A β-strand at a protein surface poses two chemical problems at once: its exposed backbone groups need hydrogen-bond partners, and its side chains need neighbors of suitable shape and polarity. The site studied here, on the bacterial cell shape determination protein CcmA, consisted largely of such strands and mixed hydrophobic residues with charged ones.

The target sequence was: MFQSKKTNNSISSILGPEIKIEGNINAKGDLLIYGEVTGDVNSEGTINSSKGSLVQGNLTAENASIHGKITGDLSIKNKVILGKNSHLEGNLEAAIITIEEGAKFDGMCHMIREEKQDKKIQSIHDANFSTKNETA

The starting minibinder, 84 residues long, was: MTFEEFKKELKKRVGITEVSEIGNNRRFRHKDYQVNVFYNKRDKDKPYNINVFKIDGKTLRLEYQKRRLSTDGMFEVLKEILEA

A model of the two together, with the target as the first chain:
């Protein structure tokens, strides 16, 4: 079992591989999903989905690490990692978006930024995609 | 446009010959980057969205995006990205 204790005194919750939830989940702390959820999942911390998990609904969290299947949109405040076993059918929004080789992603990908994107086009002529990236 | 039409136009206008598709994402690689062009069938006027990912070993990090582009606008942006 992987355990994360990054948030201050936040309670971690684990949904085991044989559980099925029909309804929305609201968690203050980190949430580990091994089972199946039909409904929206909201966490103030990190949502981790495991290989074999299934979520049919939208996810909102501070961070997300996705290794299972999600059908719905991800609205993440900071960092998203789509792992090599992940399958996302829906749109993805986050400040930092990382996709591992093997991940399946069908949807629009939107990086949350405050800087104008058009400045990057004008500077592309100088090199590879050399940008003022807002990397983590 | 269809994926086959996209492949033909991409080669003709931009010179890229190797491209694949997963869902509505049409993907190709150039130097250290992977370029995804998403086709949003529901947006009849400006259906194209471009994401540019930096390749770092086995991971891709999104670094550049341009949203809601016409067909011609999408190819103009791709040309500018690839000519740099």
């Amino acid at each position: 079992m992987f355990q994360s204790k990054k948030t201050n005194n936040s309670i971690s919750s684990i949904l085991g591989p044989e559980i099925k939830i029909e309804g929305n989940i609201n968690a203050k702390g980190d949430l580990l999903i091994y089972g199946e959820v039909t409904g929206d999942v909201n966490s103030e911390g990190t949502i981790n989905s495991s290989k074999g998990s299934l979520v049919q609904g939208n996810l909102t969290a501070e961070n997300a690490s996705i290794h299972g299947k999600i059908t719905g949109d991800l609205s993440i405040k900071n960092k998203v990692i789509l792992g090599k076993n992940s399958h996302l059918e829906g749109n993805l929004e986050a400040a930092i978006i990382t996709i591992e080789e093997g991940a399946k992603f069908d949807g629009m990908c939107h990086m949350i930024r405050e800087e104008k994107q058009d400045k990057k086009i004008q500077s592309i002529h100088d090199a590879n995609f050399s940008t003022k990236n807002e990397t983590a | 446009m269809t994926f086959e039409e996209f492949k033909k136009e991409l080669k003709k206008r931009v010179g890229i010959t190797e491209v694949s598709e997963i869902g509505n994402n049409r993907r190709f690689r150039h130097k250290d980057y992977q370029v995804n062009v998403f086709y949003n069938k529901r947006d009849k006027d400006k259906p194209y969205n471009i994401n540019v990912f930096k390749i770092d070993g086995k991971t891709l990090r999104l670094e550049y995006q341009k949203r809601r582009l016409s067909t011609d606008g999408m190819f103009e942006v791709l040309k500018e990205i690839l000519e740099a």

All structures and binding outcomes here were computational predictions, and none was measured. Each mutant was made from the running best and compared with it. Positions up to 84 below belong to the binder, and higher ones to the target.

The first mutant, R67Q, replaced an arginine on binder strand 5 that lay against target H110. Swapped into the starting design, the change did not appreciably alter predicted binding. Glutamine also rested on H110, suggesting that this contact needed no positive charge. The starting design remained the running best.

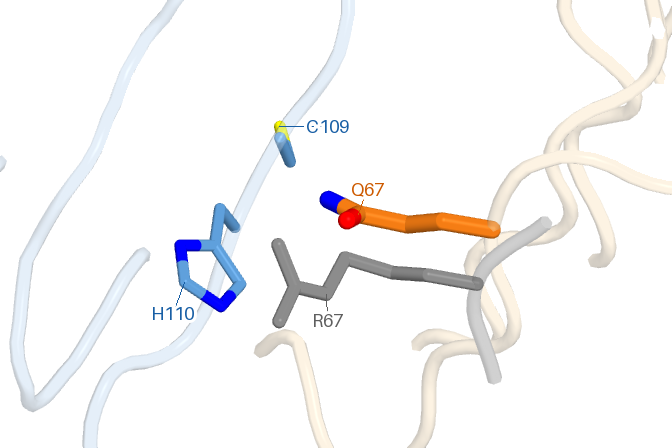
R67Q beside target C109 and H110, with the old side chain gray, the new one orange and target residues blue. These views use one predicted model apiece and draw its polar contacts as dashes; the text goes by what most predictions agree on, which may be fewer bonds.

R61N, on the same strand, changed an arginine that grazed target I96, I97 and T98. With it, the binder was predicted to grip the target about the same. Asparagine hydrogen-bonded to T98, perhaps only repaying the cost of shedding water from both groups. R61 stayed.

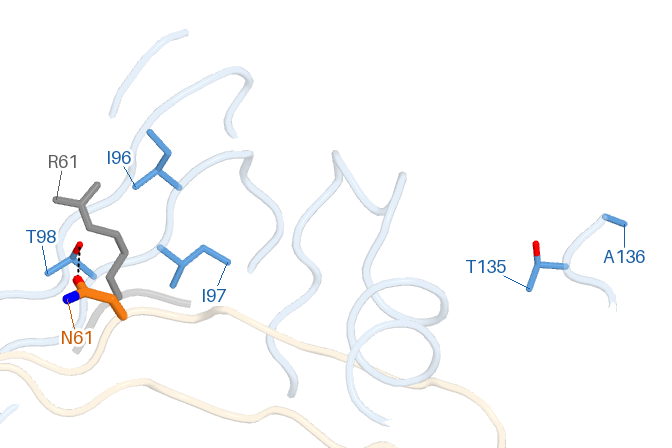
R61N with target I96, I97, T98, T135 and A136.

R29S and F38W came together. R29, on strand 2, brushed target E101, while F38, on strand 3, lay over G107 and M108. Engineered into the running best, the pair loosened predicted binding. No reliable pose emerged, so the structure could not show which mutation was responsible.

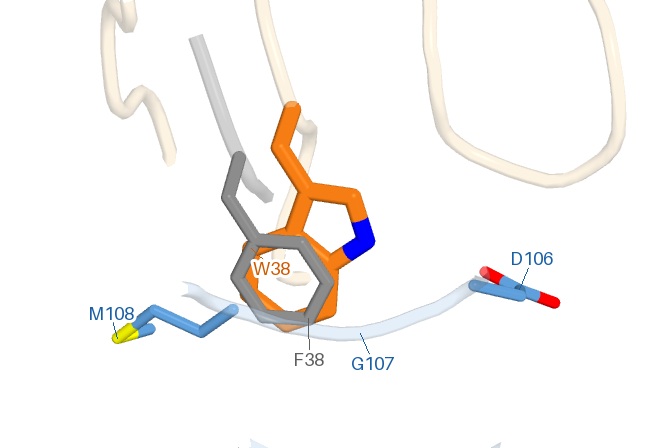
F38W with target D106, G107 and M108.

I22F changed a strand 1 isoleucine that scarcely reached target F105 and D106. The predicted affinity it conferred exceeded that of the running best. Phenylalanine packed against K104, F105 and D106, its longer, flat side chain probably covering surface that isoleucine could not. This mutant became the running best.

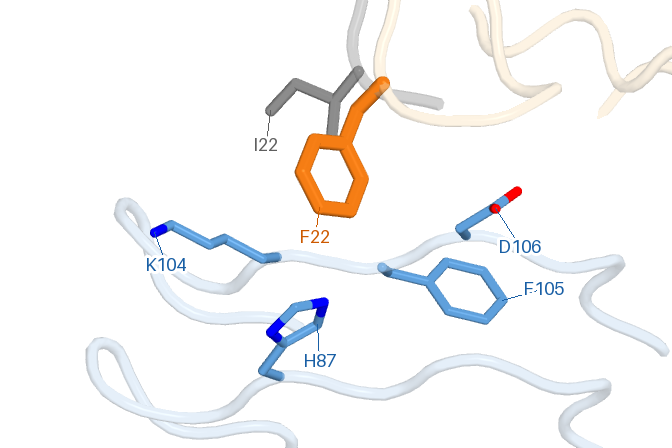
I22F with target H87, K104, F105 and D106.

R29H was paired with F38M. In the running best, R29 now formed a salt bridge with target E101, and F38 still covered G107 and M108. These changes greatly impaired predicted binding. M38 kept those neighbors, but H29 had no steady partner, and the binder shifted, losing contacts with F105 and D106. Histidine was probably too short and too weakly charged to replace arginine, though methionine may have contributed.

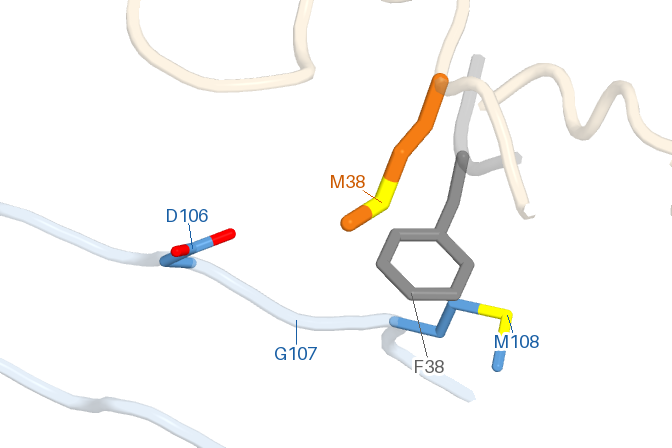
F38M with target D106, G107 and M108.

The next mutant combined L62V and E80R. L62, on strand 5, paired its backbone with target I97 and nestled against I97, C109 and M111; E80, on helix 2, had no steady contact. This binder was predicted to grip much worse. The pose shifted, R80 merely grazed F129, and valine kept the backbone bond but lost C109. It may have been too short for this hydrophobic patch, although its effect was not isolated.

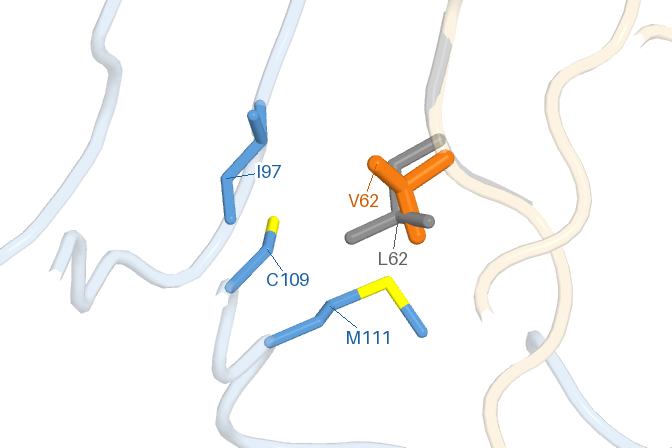
L62V with target I97, C109 and M111.

R29L and Y64M replaced the arginine paired with target E101 and a strand 5 tyrosine resting on K120 and I121. Together they loosened predicted binding. Leucine could not form the salt bridge, and methionine only skimmed M111, I121 and I124. The binder also moved, losing hydrogen bonds from N25 and N51 to the backbones of target G107 and C109. Either mutation could have been responsible.

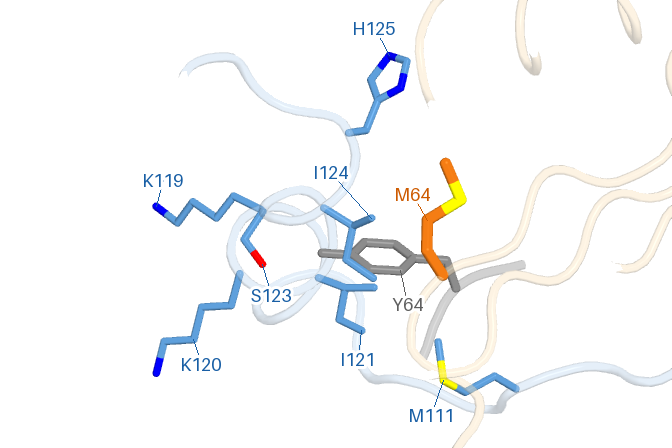
Y64M with target M111, K119, K120, I121, S123, I124 and H125.

N24H and A84N changed a loop residue whose backbone hydrogen-bonded to target D106 and a terminal alanine with no steady contact. The pair's predicted affinity surpassed that of the running best. H24 kept the backbone bond and added a side-chain bond to D106, although N25 lost its bond to F105. Since N84 found no lasting partner, histidine was the likelier source of the gain. Both mutations were carried forward.

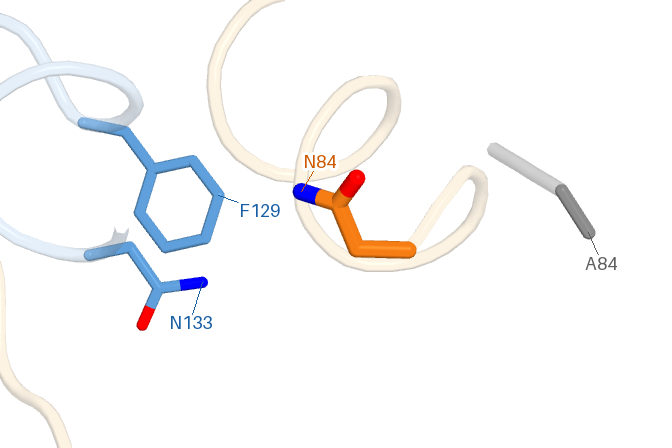
A84N with target F129 and N133, the old binder laid onto the new pose.

L60A came with I81V. L60, on strand 5, met target I99 through both backbone and side chain, whereas I81, on helix 2, had no steady contact. Swapped in, these changes left predicted binding about the same and were not kept. The pose shifted and alanine lost the packing but retained the backbone bond, suggesting that strand pairing mattered more here than side-chain size.

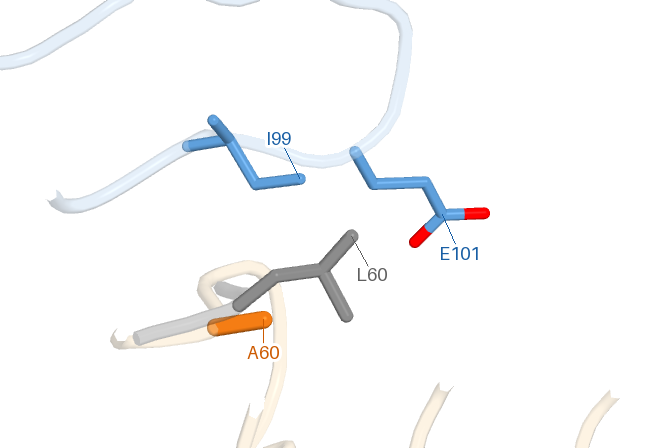
L60A with target I99 and E101.

F22I restored isoleucine where phenylalanine lay across target K104, F105 and D106. With it, the binder was predicted to grip worse. Isoleucine only brushed D106. This single reversal supported the inference that the ring's reach, beyond hydrophobicity alone, made it useful.

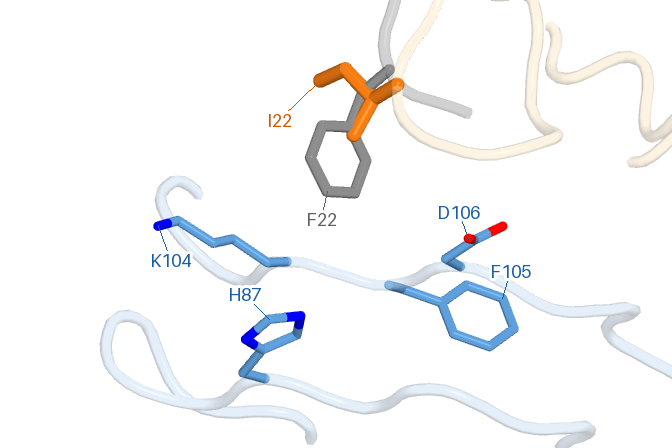
F22I with target H87, K104, F105 and D106.

R29N, on its own, replaced the arginine bridging to target E101. The mutation loosened predicted binding. Asparagine found no steady partner, and the binder shifted, losing contacts with G107, M108 and C109. The long, charged side chain therefore seemed to help hold the whole binder in position.

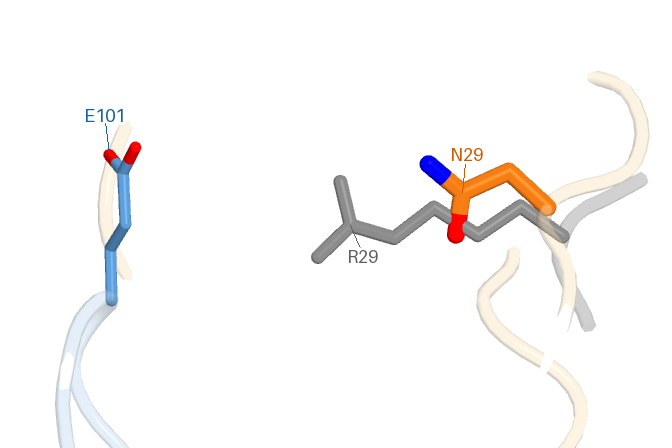
R29N with target E101.

R29P and F38M again changed the partner of target E101 and the ring over G107 and M108. Their predicted affinity trailed far behind that of the running best. The salt bridge vanished and the pose shifted, although methionine still touched both residues. Proline, which lacks a backbone NH, may also have disturbed strand 2.

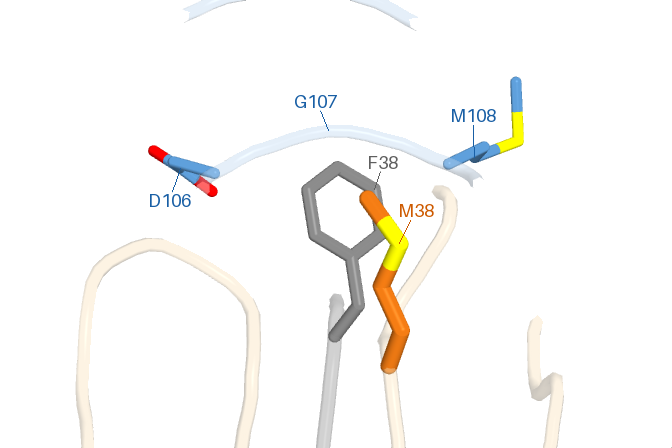
F38M with target D106, G107 and M108.

G23A added a methyl group to a loop glycine that lightly touched target D106. This change severely impaired predicted binding. Alanine packed on D106, but F22 lost its contact there, and the hydrogen bonds to G107 and C109 disappeared while N25 regained one to F105. The loop probably needed either glycine's small size or its freedom to adopt unusual backbone angles.

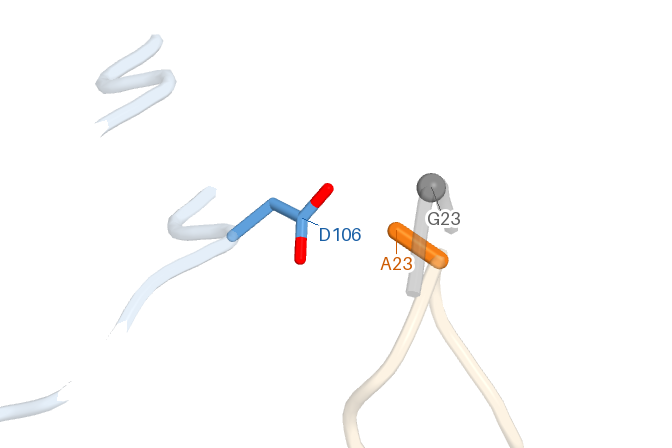
G23A with target D106.

F38L and E80I replaced the ring over target G107 and M108 and a glutamate that grazed N128. With both, the binder was predicted to grip far worse. I80 had no steady contact. Leucine still reached G107 and M108, but the binder shifted and N51 left C109. Glycine has no side chain to cover its backbone, so a flat ring may have fitted over G107 better than a branched chain, though E80I could also have mattered.

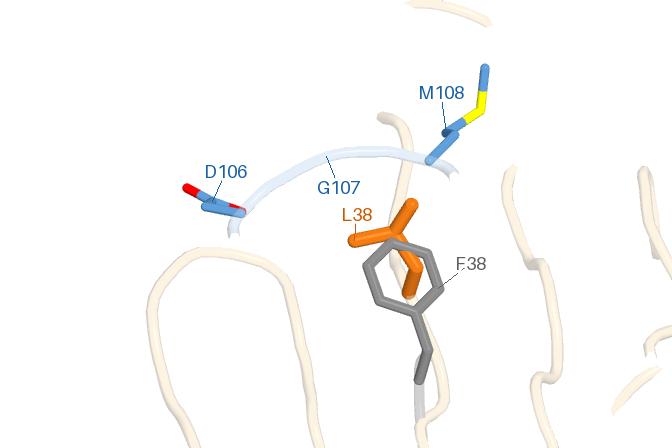
F38L with target D106, G107 and M108.

F22W and F38L changed the rings resting on target K104 through D106 and on G107 and M108. Together they greatly loosened predicted binding. In the shifted pose, tryptophan kept only K104, leucine had no steady contact, and H24 lost both bonds to D106. Tryptophan may have been too bulky, but F38L had already accompanied a large loss without it.

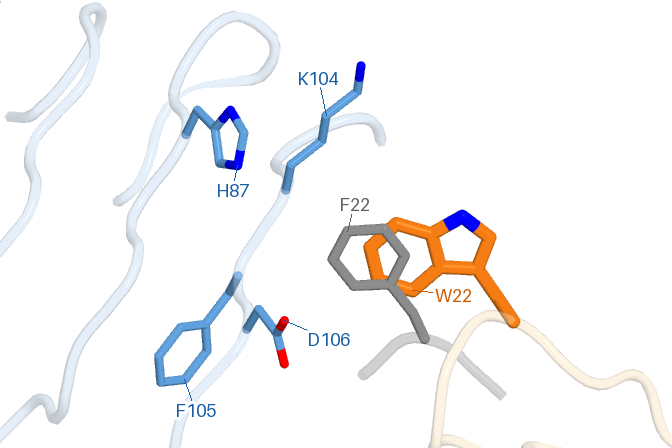
F22W with target H87, K104, F105 and D106.

F38Y was combined with Q65V. F38 covered target G107 and M108, while Q65, on strand 5, lay against H110 and M111 and hydrogen-bonded to the M111 backbone. The predicted affinity of this mutant exceeded that of the running best. The pose shifted, tyrosine kept the ring's contacts, and valine touched only M111. Valine favors strands and suits a methionine neighbor, but the contacts did not explain the gain or separate the two mutations. Both were carried forward.

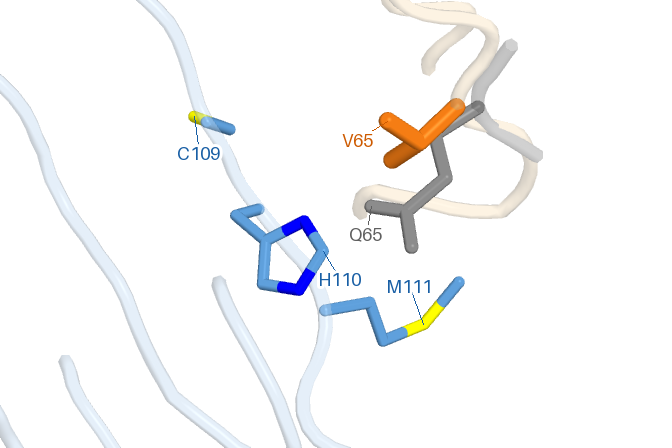
Q65V with target C109, H110 and M111.

Y38F and L62P changed the tyrosine over target G107 and M108 and the leucine paired with I97. Swapped in, they impaired predicted binding. The pose shifted and V65 left M111. Both new side chains kept their neighbors, but proline, having no NH to donate, lost the backbone bond to I97. Broken strand pairing was the likely cause, though the missing hydroxyl may have contributed.

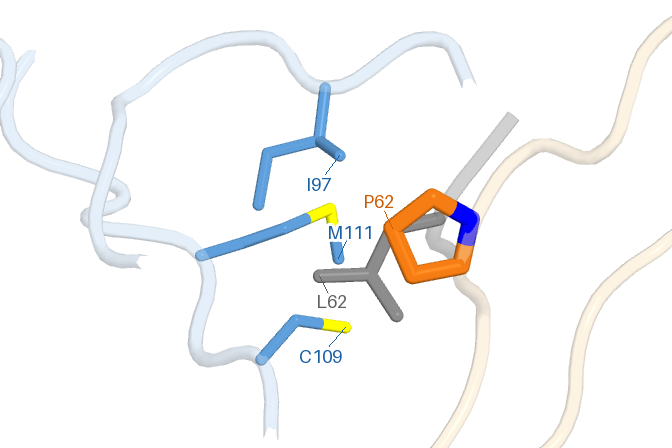
L62P with target I97, C109 and M111.

N51S came with L60A. N51, on strand 4, lay against target C109 and hydrogen-bonded to its backbone; L60 paired with and packed on I99. This binder was predicted to grip worse. Alanine kept both I99 contacts, but serine hardly reached C109, and the shifted binder lost the E101 salt bridge and the H24 side-chain bond. Because L60A had been tolerated earlier, the shorter side chain at 51 was the likelier cause.

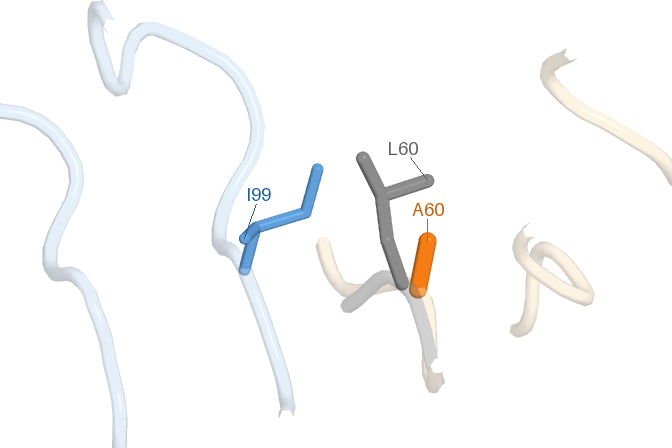
L60A with target I99, the old binder laid onto the new pose.

F53V and Y64E replaced a strand 4 ring packed against target I99 and C109 and a tyrosine that now only grazed M111. The mutations sharply loosened predicted binding. No dependable pose emerged, leaving open whether the lost hydrophobic cover or the new negative charge did the damage.

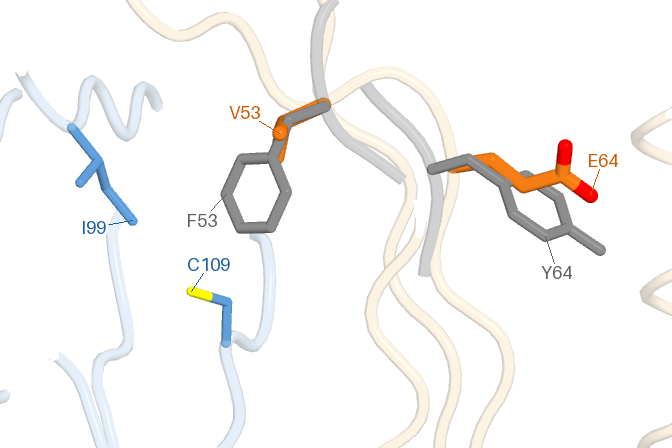
Y64E and F53V with target I99 and C109, the mutant laid onto the earlier design's pose.

The best design overall carried I22F, N24H, F38Y, Q65V and A84N. It was predicted to bind far better than the starting design, with a confidently modelled interface.

Its sequence was: MTFEEFKKELKKRVGITEVSEFGHNRRFRHKDYQVNVYYNKRDKDKPYNINVFKIDGKTLRLEYVKRRLSTDGMFEVLKEILEN

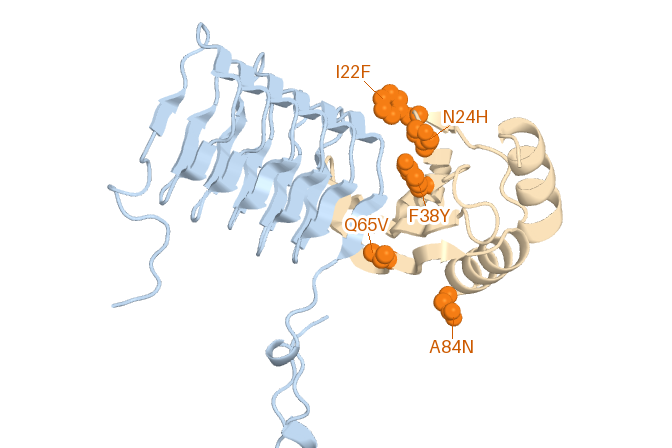
The final complex, with the target pale blue, the binder pale orange and side chains differing from the start as orange spheres.

The predictions favored a binder that paired its backbone, at 58, 60 and 62, with target E101, I99 and I97, and covered the hydrophobic surface of I97, I99, C109 and M111 with F53, L62 and V65. They favored phenylalanine at 22 against K104 through D106, glycine at 23, and a phenylalanine or tyrosine ring at 38 over G107 and M108. The preferred polar contacts were arginine at 29 for E101, histidine at 24 for D106, and asparagines at 25 and 51 for the target backbone. Positions 60, 61 and 67 appeared more tolerant.

The clearest things to avoid were adding a side chain at 23, losing the arginine at 29 and giving up the ring at 22. On the weaker evidence of paired mutations, the predictions also disfavored proline in the strands, tryptophan at 22 or 38, nonaromatic residues at 38, and shorter side chains at 51, 53 and 62.